Side-chain changes in a minibinder against Halomonas mycothiol acetyltransferase

The target, mycothiol acetyltransferase from Halomonas: MIERVPVTVRWASLDDAAGIARVHVRAWRVAYRDILLWDYLESLSVTQQKRLWQDRLMHGETRVVVAEGDGRVVGFCAWGPCRDTDTVPHQIEIYTLYLDPAYWSCGVGRHLWQHALTEIRQDSPSHISLWVLTANERALRFYRAAGFACDPGSQTSFELGGVTLGEVRLVGTPEELWRGSFPA

The starting 90-residue minibinder: MSEEMRRFLRLLRKANRERPGPPITAEEAIRAAEEIVEYLREEDPSFEEMEDEEFADLLFQVFMIQYGDYPMHRIAEVYEKVLERYRELR

A model of the two together, with the target as the first chain:
């Protein structure tokens, strides 16, 4: 039985930009180390990411919740209007869901997502979608357990940073995702 | 970080702030990137002396910083479009 780590999930404020940026950079470096070029991952800047998150928190329609544990931000989920051009009205897109790698596989991701979903459902979206690299097996397992399904025909292949990558869209209705089953 | 990279990042951030509200769509990101390349060519002649490979590396780093929350296939599309425009404008 995996013991759940106590965290609090809450709306982000401007003061969270630094913590969000640190989680973002750390999560990318670990999650994509075998997928993206190392030179790119080393070039990531917490300071530059902090400025972007300050702008997003101040100006955008991006909604952000954070998971706080041990007195610091350890995860975050950001969402907003869908940015795809082939979608139905009132669709929400999950832009990011990242955890500090130290908090993987201890229930924090499930807790963070369930809190975000509770808030997303208040807006009554028709669908919720996100994109995942096909090589990111951890993310694919997580989102399938949450109730997402592959959007048929969305899978695409492309070149980026000298490597060939694949990406697929996952979609679910609020009802399907609310009834989703996470493994115990 | 080079002075060219800092200028490019400032221009991208300015473009994003001049469109407050919803997150930038993939189409809007492509248009913003095209405008920035045109601006840099007119306002910063040091980009005219940059080798194609150097510009591609700079652009890749800038795009992943600025648009890293976008689906990666959309980042790739915008990246290739900006490179194409850069080569046309040389």
């Amino acid at each position: 039985m995996i013991e759940r780590v106590p965290v609090t999930v809450r709306w982000a404020s401007l003061d969270d930009a630094a913590g969000i940026a640190r989680v973002h950079v750390r999560a990318w470096r670990v999650a994509y180390r075998d997928i993206l070029l190392w030179d790119y991952l080393e070039s990531l800047s917490v300071t530059q990411q902090k400025r972007l998150w300050q702008d997003r928190l101040m100006h955008g329609e991006t909604r952000v919740v954070v998971a706080e544990g041990d007195g610091r931000v350890v995860g975050f989920c950001a969402w907003g209007p869908c940015r795809d051009t082939d979608t139905v009205p009132h669709q929400i897109e999950i832009y990011t869901l990242y955890l500090d790698p130290a908090y993987w596989s201890c229930g924090v991701g499930r807790h963070l997502w369930q809190h975000a979903l509770t808030e997303i459902r208040q807006d009554s979206p028709s669908h919720i979608s996100l994109w995942v690299l096909t090589a990111n097996e951890r993310a694919l397992r997580f989102y399938r357990a949450a109730g997402f399904a592959c959007d048929p025909g969305s899978q695409t292949s492309f070149e980026l940073g000298g490597v060939t990558l694949g990406e697929v869209r996952l979609v679910g209705t609020p009802e399907e995702l609310w009834r989703g089953s996470f493994p115990a | 970080m080079s002075e060219e990279m800092r200028r490019f990042l400032r221009l991208l951030r300015k473009a994003n702030r001049e469109r407050p509200g919803p997150p930038i769509t993939a189409e809007e990101a492509i248009r913003a990137a095209e405008e920035i390349v045109e601006y840099l060519r007119e306002e910063d002649p040091s980009f005219e002396e940059m080798e194609d490979e150097e510009f591609a590396d700079l652009l890749f780093q800038v795009f992943m910083i600025q648009y890293g929350d976008y689906p990666m296939h959309r980042i790739a599309e915008v990246y290739e479009k900006v490179l194409e425009r850069y080569r046309e404008l040389r």

The site included a largely hydrophobic surface formed by target W28, Y32, L36, Y40, W131, L133, F158 and L160, which met binder helices 4 and 5. The loop between those helices reached target R56 and R83, and the start of helix 5 hydrogen-bonded to target E167. All structures and binding effects were computed rather than measured.

Each variant was made from the current lead, initially the starting design, and compared with it. Residues belong to the binder unless identified as the target's.

1. Variant I24L/A76I changed loop residue I24, which grazed target R83, and A76 in helix 5, which lay against target F158 and L160. It showed no clear change in predicted affinity and was set aside. L24 had no steady contact, and I76 kept only target F158, so the extra bulk apparently bought no useful packing.

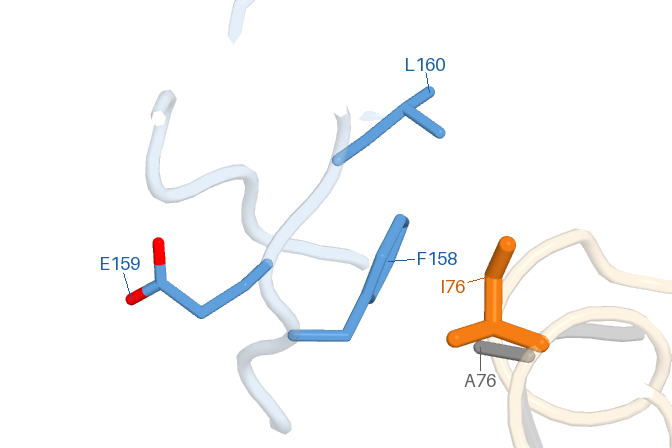
A76I, with the old side chain in gray, the new one in orange and target F158, E159 and L160 in blue. These views use one predicted model apiece and draw its polar contacts as dashes; a bond that most other predictions lack is treated as absent in the text.

2. Variant P22K/F60L changed a loop proline with no steady target contact and F60 in helix 4, which rested on target Y40, L160 and G161. Its predicted affinity was higher, and it became the current lead. K22 brushed target R83, while L60 retained target Y40 and L160. Elsewhere, R13, R17 and Q61 gained packing against target L52, H59 and S43, respectively. Leucine may have fitted better than the aromatic ring, although this pair did not separate the two effects.

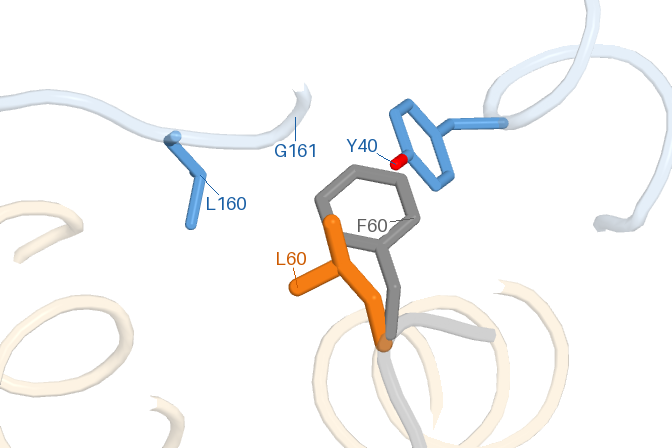
F60L beside target Y40, L160 and G161.

3. Variant D57L/D69E altered D57 in helix 4, which grazed target Y40, and loop residue D69, which formed salt bridges with target R56 and R83. The pair was predicted to hinder binding and was dropped. L57 made no steady contact. E69 reached target W53 and Y95 and kept the bridge to target R56, but held target R83 only through a backbone hydrogen bond. The longer side chain may have misplaced the charge.

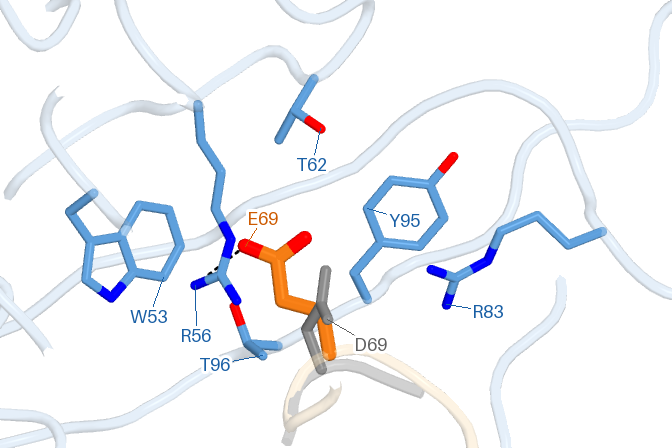
D69E among target W53, R56, T62, R83, Y95 and T96.

4. Variant L60K/E80I replaced the leucine lying against target Y40 and L160, along with a helix 5 glutamate that lacked steady target contact. The changes decreased modelled affinity and were not kept. K60 only skimmed target Y40 and G161, and I80 stayed out of contact. A charged side chain was probably a poor substitute on this hydrophobic patch.

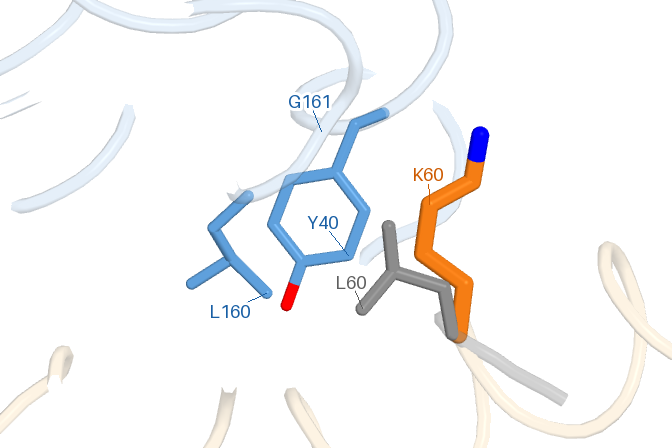
L60K beside target Y40, L160 and G161.

5. Variant R6Q/Y70A changed R6 in helix 1, which brushed target Q48, and loop residue Y70, which leaned on target R83. Predicted affinity was essentially unchanged, and the current lead stood. Q6 and A70 lightly touched the same respective partners, suggesting that the tyrosine ring contributed little.

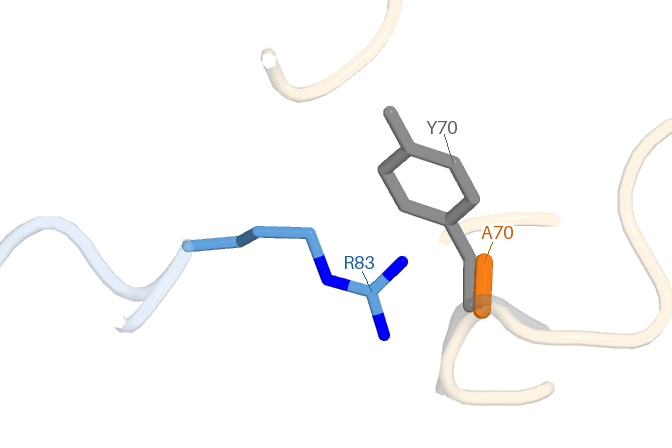
Y70A beside target R83.

6. Variant D57L/M72Q altered D57, at the edge of target Y40, and M72 in helix 5, which nestled among target W28, Y32, L36, L133, F158 and L160. Computed affinity was lower, and the pair was discarded. L57 again lacked steady contact. Q72 hydrogen-bonded to target Y32 but lost target W28, L36 and L160. The new bond probably could not repay the cost of placing a polar amide in a hydrophobic pocket.

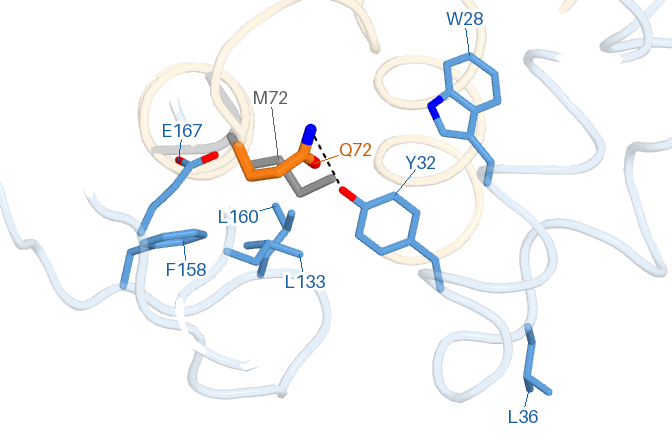
M72Q among target W28, Y32, L36, L133, F158, L160 and E167.

7. Variant L60G removed the side chain that met target Y40 and L160. This change was predicted to hinder binding, so leucine stayed. G60 merely grazed target L36, and helix 1 lost contacts with target L52, D55 and H59. Lost packing was the likely cause, perhaps compounded by glycine's tendency to destabilize helices.

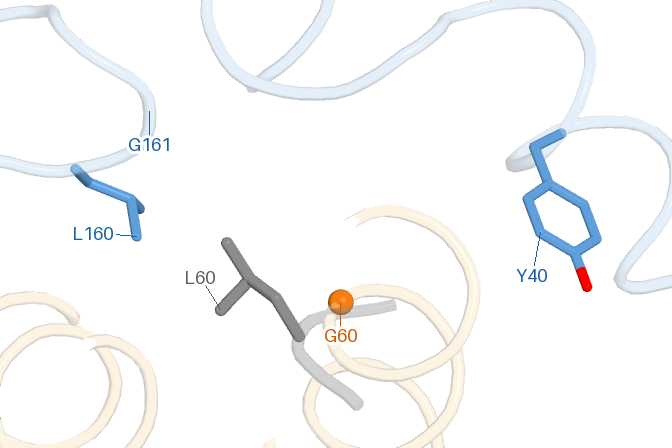
L60G beside target Y40, L160 and G161.

8. Variant L60T/G68Y changed the same leucine and loop residue G68, which lightly touched target W28. Together they decreased predicted affinity and were dropped. T60 met target Y40 and G161 but lost target L160. Y68 reached target H24, Q49, L52 and W53, while neighboring D69 lost its packing against target R56. Either the smaller, polar threonine or crowding in the loop could have outweighed the added contacts.

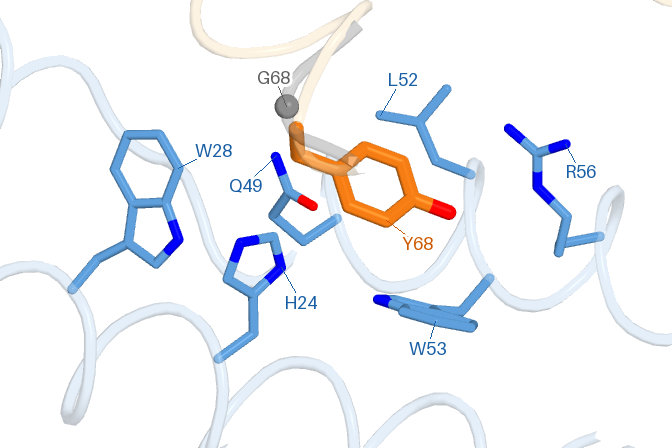
G68Y among target H24, W28, Q49, L52, W53 and R56.

9. Variant R19M/G68P replaced R19 in helix 1, which had no steady target contact, and the glycine near target W28. It showed a predicted loss in affinity and was not kept. M19 remained out of contact. P68 lay against target H24 and W28, but R17 lost target D55 and H59, and Q61 lost target S43. As with tyrosine, the loop may have missed glycine's small size or backbone freedom.

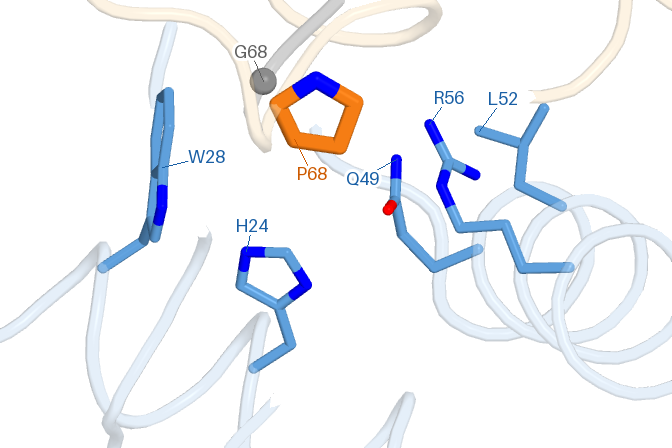
G68P among target H24, W28, Q49, L52 and R56.

10. Variant M64L changed a helix 4 methionine that contacted target W28 and L160. Its modelled affinity was higher, making it the current lead. L64 sat against target W28 and Y40. Leucine is less flexible than methionine and may have fitted these aromatic rings at a smaller cost in lost motion.

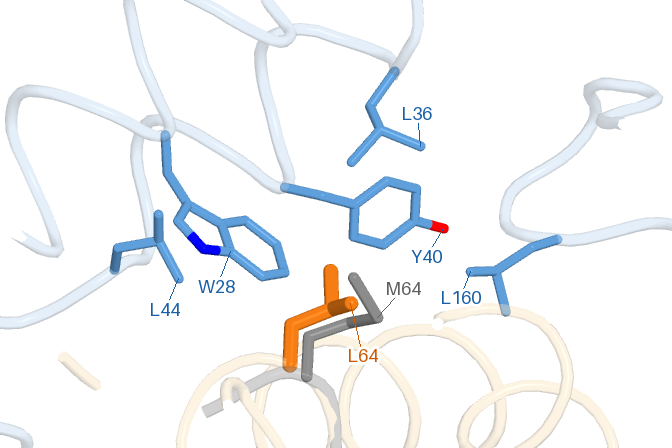
M64L among target W28, L36, Y40, L44 and L160.

11. Variant K22A/M72P altered K22, now grazing target E61, and the pocket residue M72, whose backbone hydrogen-bonded to target E167. The pair was predicted to hinder binding severely and was discarded. A22 had no steady contact. P72 touched target L133, F158 and E167, but lost the hydrogen bond and the packing with target W28, Y32 and L36. Proline lacks both a backbone NH and methionine's reach, which plausibly explained much of the loss.

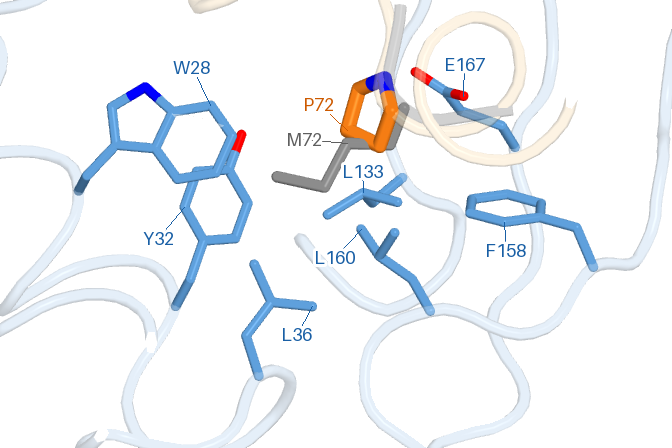
M72P among target W28, Y32, L36, L133, F158, L160 and E167.

12. Variant Q61L replaced a helix 4 glutamine resting on target Y40 and S43. The change greatly decreased predicted affinity, so glutamine stayed. L61 kept only target Y40, and R17 lost its packing with target D55. A polar side chain may have better suited the target's serine, though these modest contact differences did not explain the size of the effect.

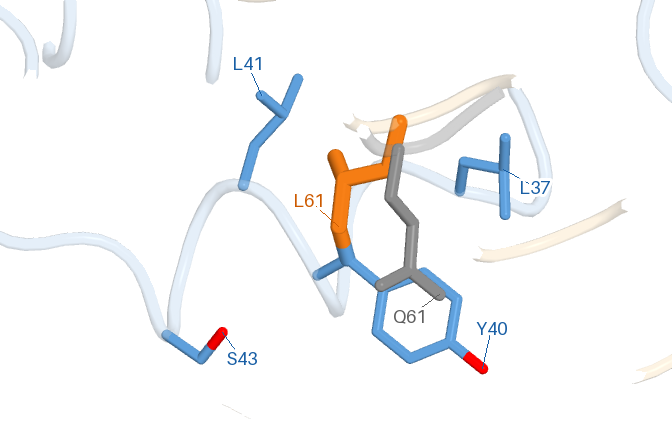
Q61L beside target L37, Y40, L41 and S43.

13. Variant P20G/L58E changed loop residue P20, which brushed target H59, and L58 in helix 4, which had no steady target contact. It showed a predicted gain in affinity and became the current lead. Neither new residue gained a partner, but P23, D57 and M72 gained packing with target E61, Y40 and L160, respectively, while M1 lost target Q48 and A76 lost target L160. The benefit was presumably indirect, perhaps a small shift in how the binder sat.

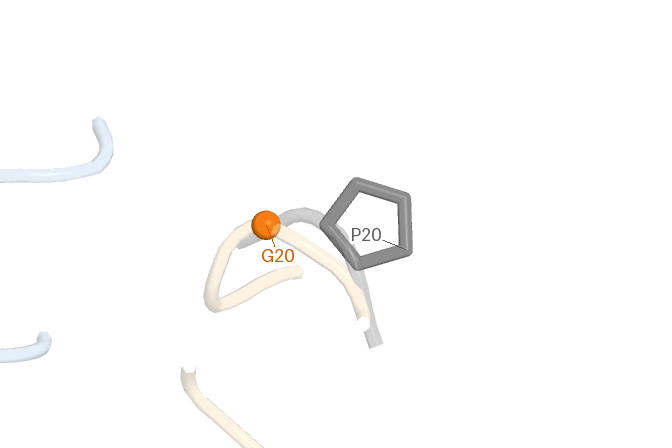
P20G, with no target residue near enough to be drawn.

14. Variant K22T/L60A replaced the lysine skimming target E61 and the leucine against target Y40 and L160. Computed affinity was far lower, and the pair was dropped. T22 lacked steady contact, adjacent P23 lost target E61 and Y95, and A60 kept only target Y40. Alanine was probably too short to span the patch, although the loop change may also have contributed.

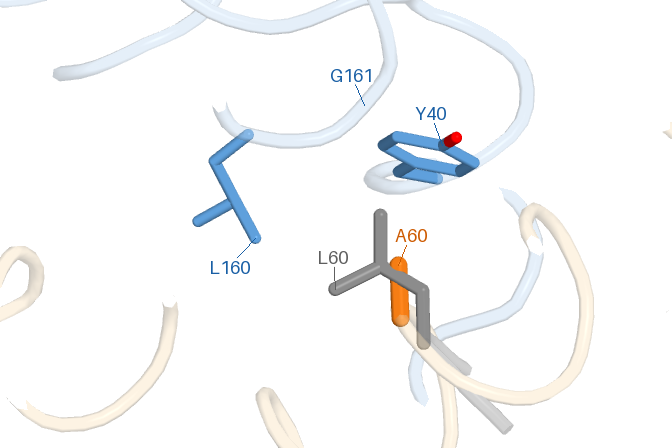
L60A beside target Y40, L160 and G161.

15. Variant D69S/A76G altered the aspartate bridging target R56 and R83 and the alanine resting on target F158. It was predicted to hinder binding greatly and was not kept. S69 hydrogen-bonded to target R83 but formed no salt bridges, and G76 only grazed target E159 and L160. Removing the charge beside the target's arginines was probably costly, and glycine may also have loosened helix 5.

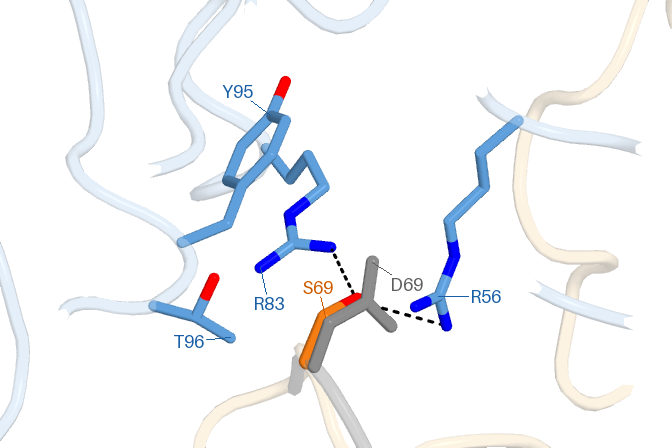
D69S among target R56, R83, Y95 and T96.

16. Variant L60F restored the starting phenylalanine where leucine met target Y40 and L160. The change sharply decreased modelled affinity, so leucine stayed. F60 kept those partners and added target G161, but D57 and Q61 lost their packing against target Y40. The larger ring apparently disturbed its neighbors, supporting a role for F60L in the second variant's predicted gain.

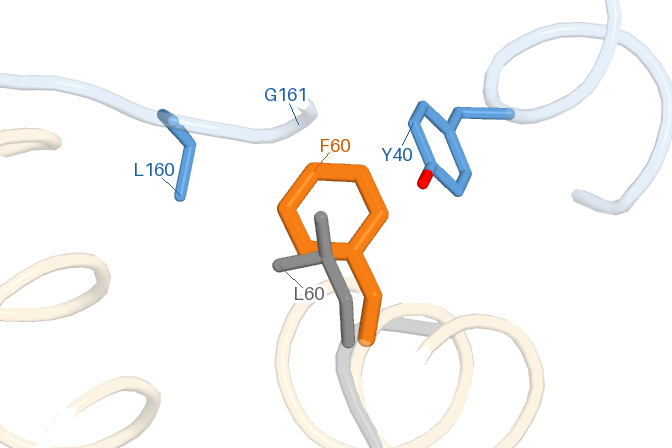
L60F beside target Y40, L160 and G161.

17. Variant L64Y replaced the leucine lying against target W28 and Y40. It showed a large predicted loss in affinity and was discarded. Y64 additionally reached target L36 and L160, while M72 lost target L160 and P23 lost target E61. Tyrosine may have crowded the space beside M72 or buried its hydroxyl unfavorably.

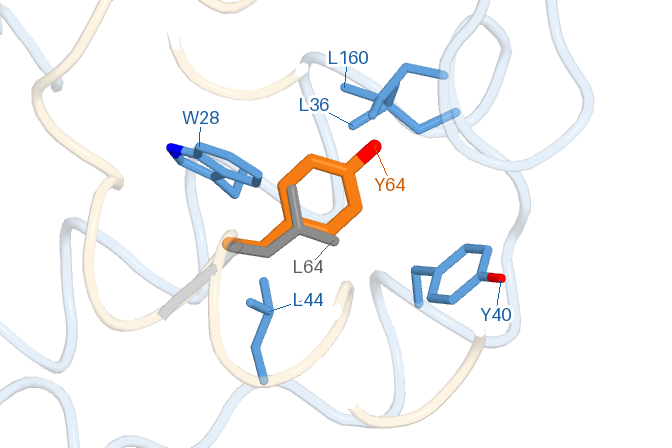
L64Y among target W28, L36, Y40, L44 and L160.

The best design overall was variant 13, which carried P20G/P22K/L58E/F60L/M64L and was predicted to bind far better than the start, with a confidently modelled interface.

Its sequence: MSEEMRRFLRLLRKANRERGGKPITAEEAIRAAEEIVEYLREEDPSFEEMEDEEFADELLQVFLIQYGDYPMHRIAEVYEKVLERYRELR

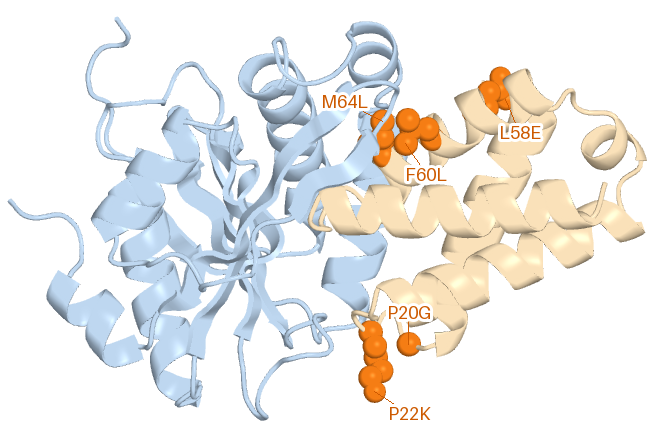
The whole final complex, with the target in pale blue, the binder in pale orange and side chains that differ from the start as orange spheres.

Against this target, the predictions favored medium-sized hydrophobic side chains at the center of the interface: L60 against target Y40 and L160, L64 against target W28 and Y40, and M72 in the pocket lined by target W28, Y32, L133 and F158. Around these, they favored Q61 beside target S43, glycine at position 68 and D69 between target R56 and R83, although the evidence at positions 68, 69 and 72 came from paired changes. H73, never varied, joined the M72 backbone in hydrogen-bonding to target E167, and R13 and R17 formed salt bridges with target D55.

The predictions argued against aromatic bulk at positions 60 and 64, small or polar residues at 60, leucine at 61, a longer or uncharged residue at 69, and glutamine or proline at 72. Side chains that reached more of the target often fared worse, so the fit of a residue with its neighbors appeared to matter more than its reach.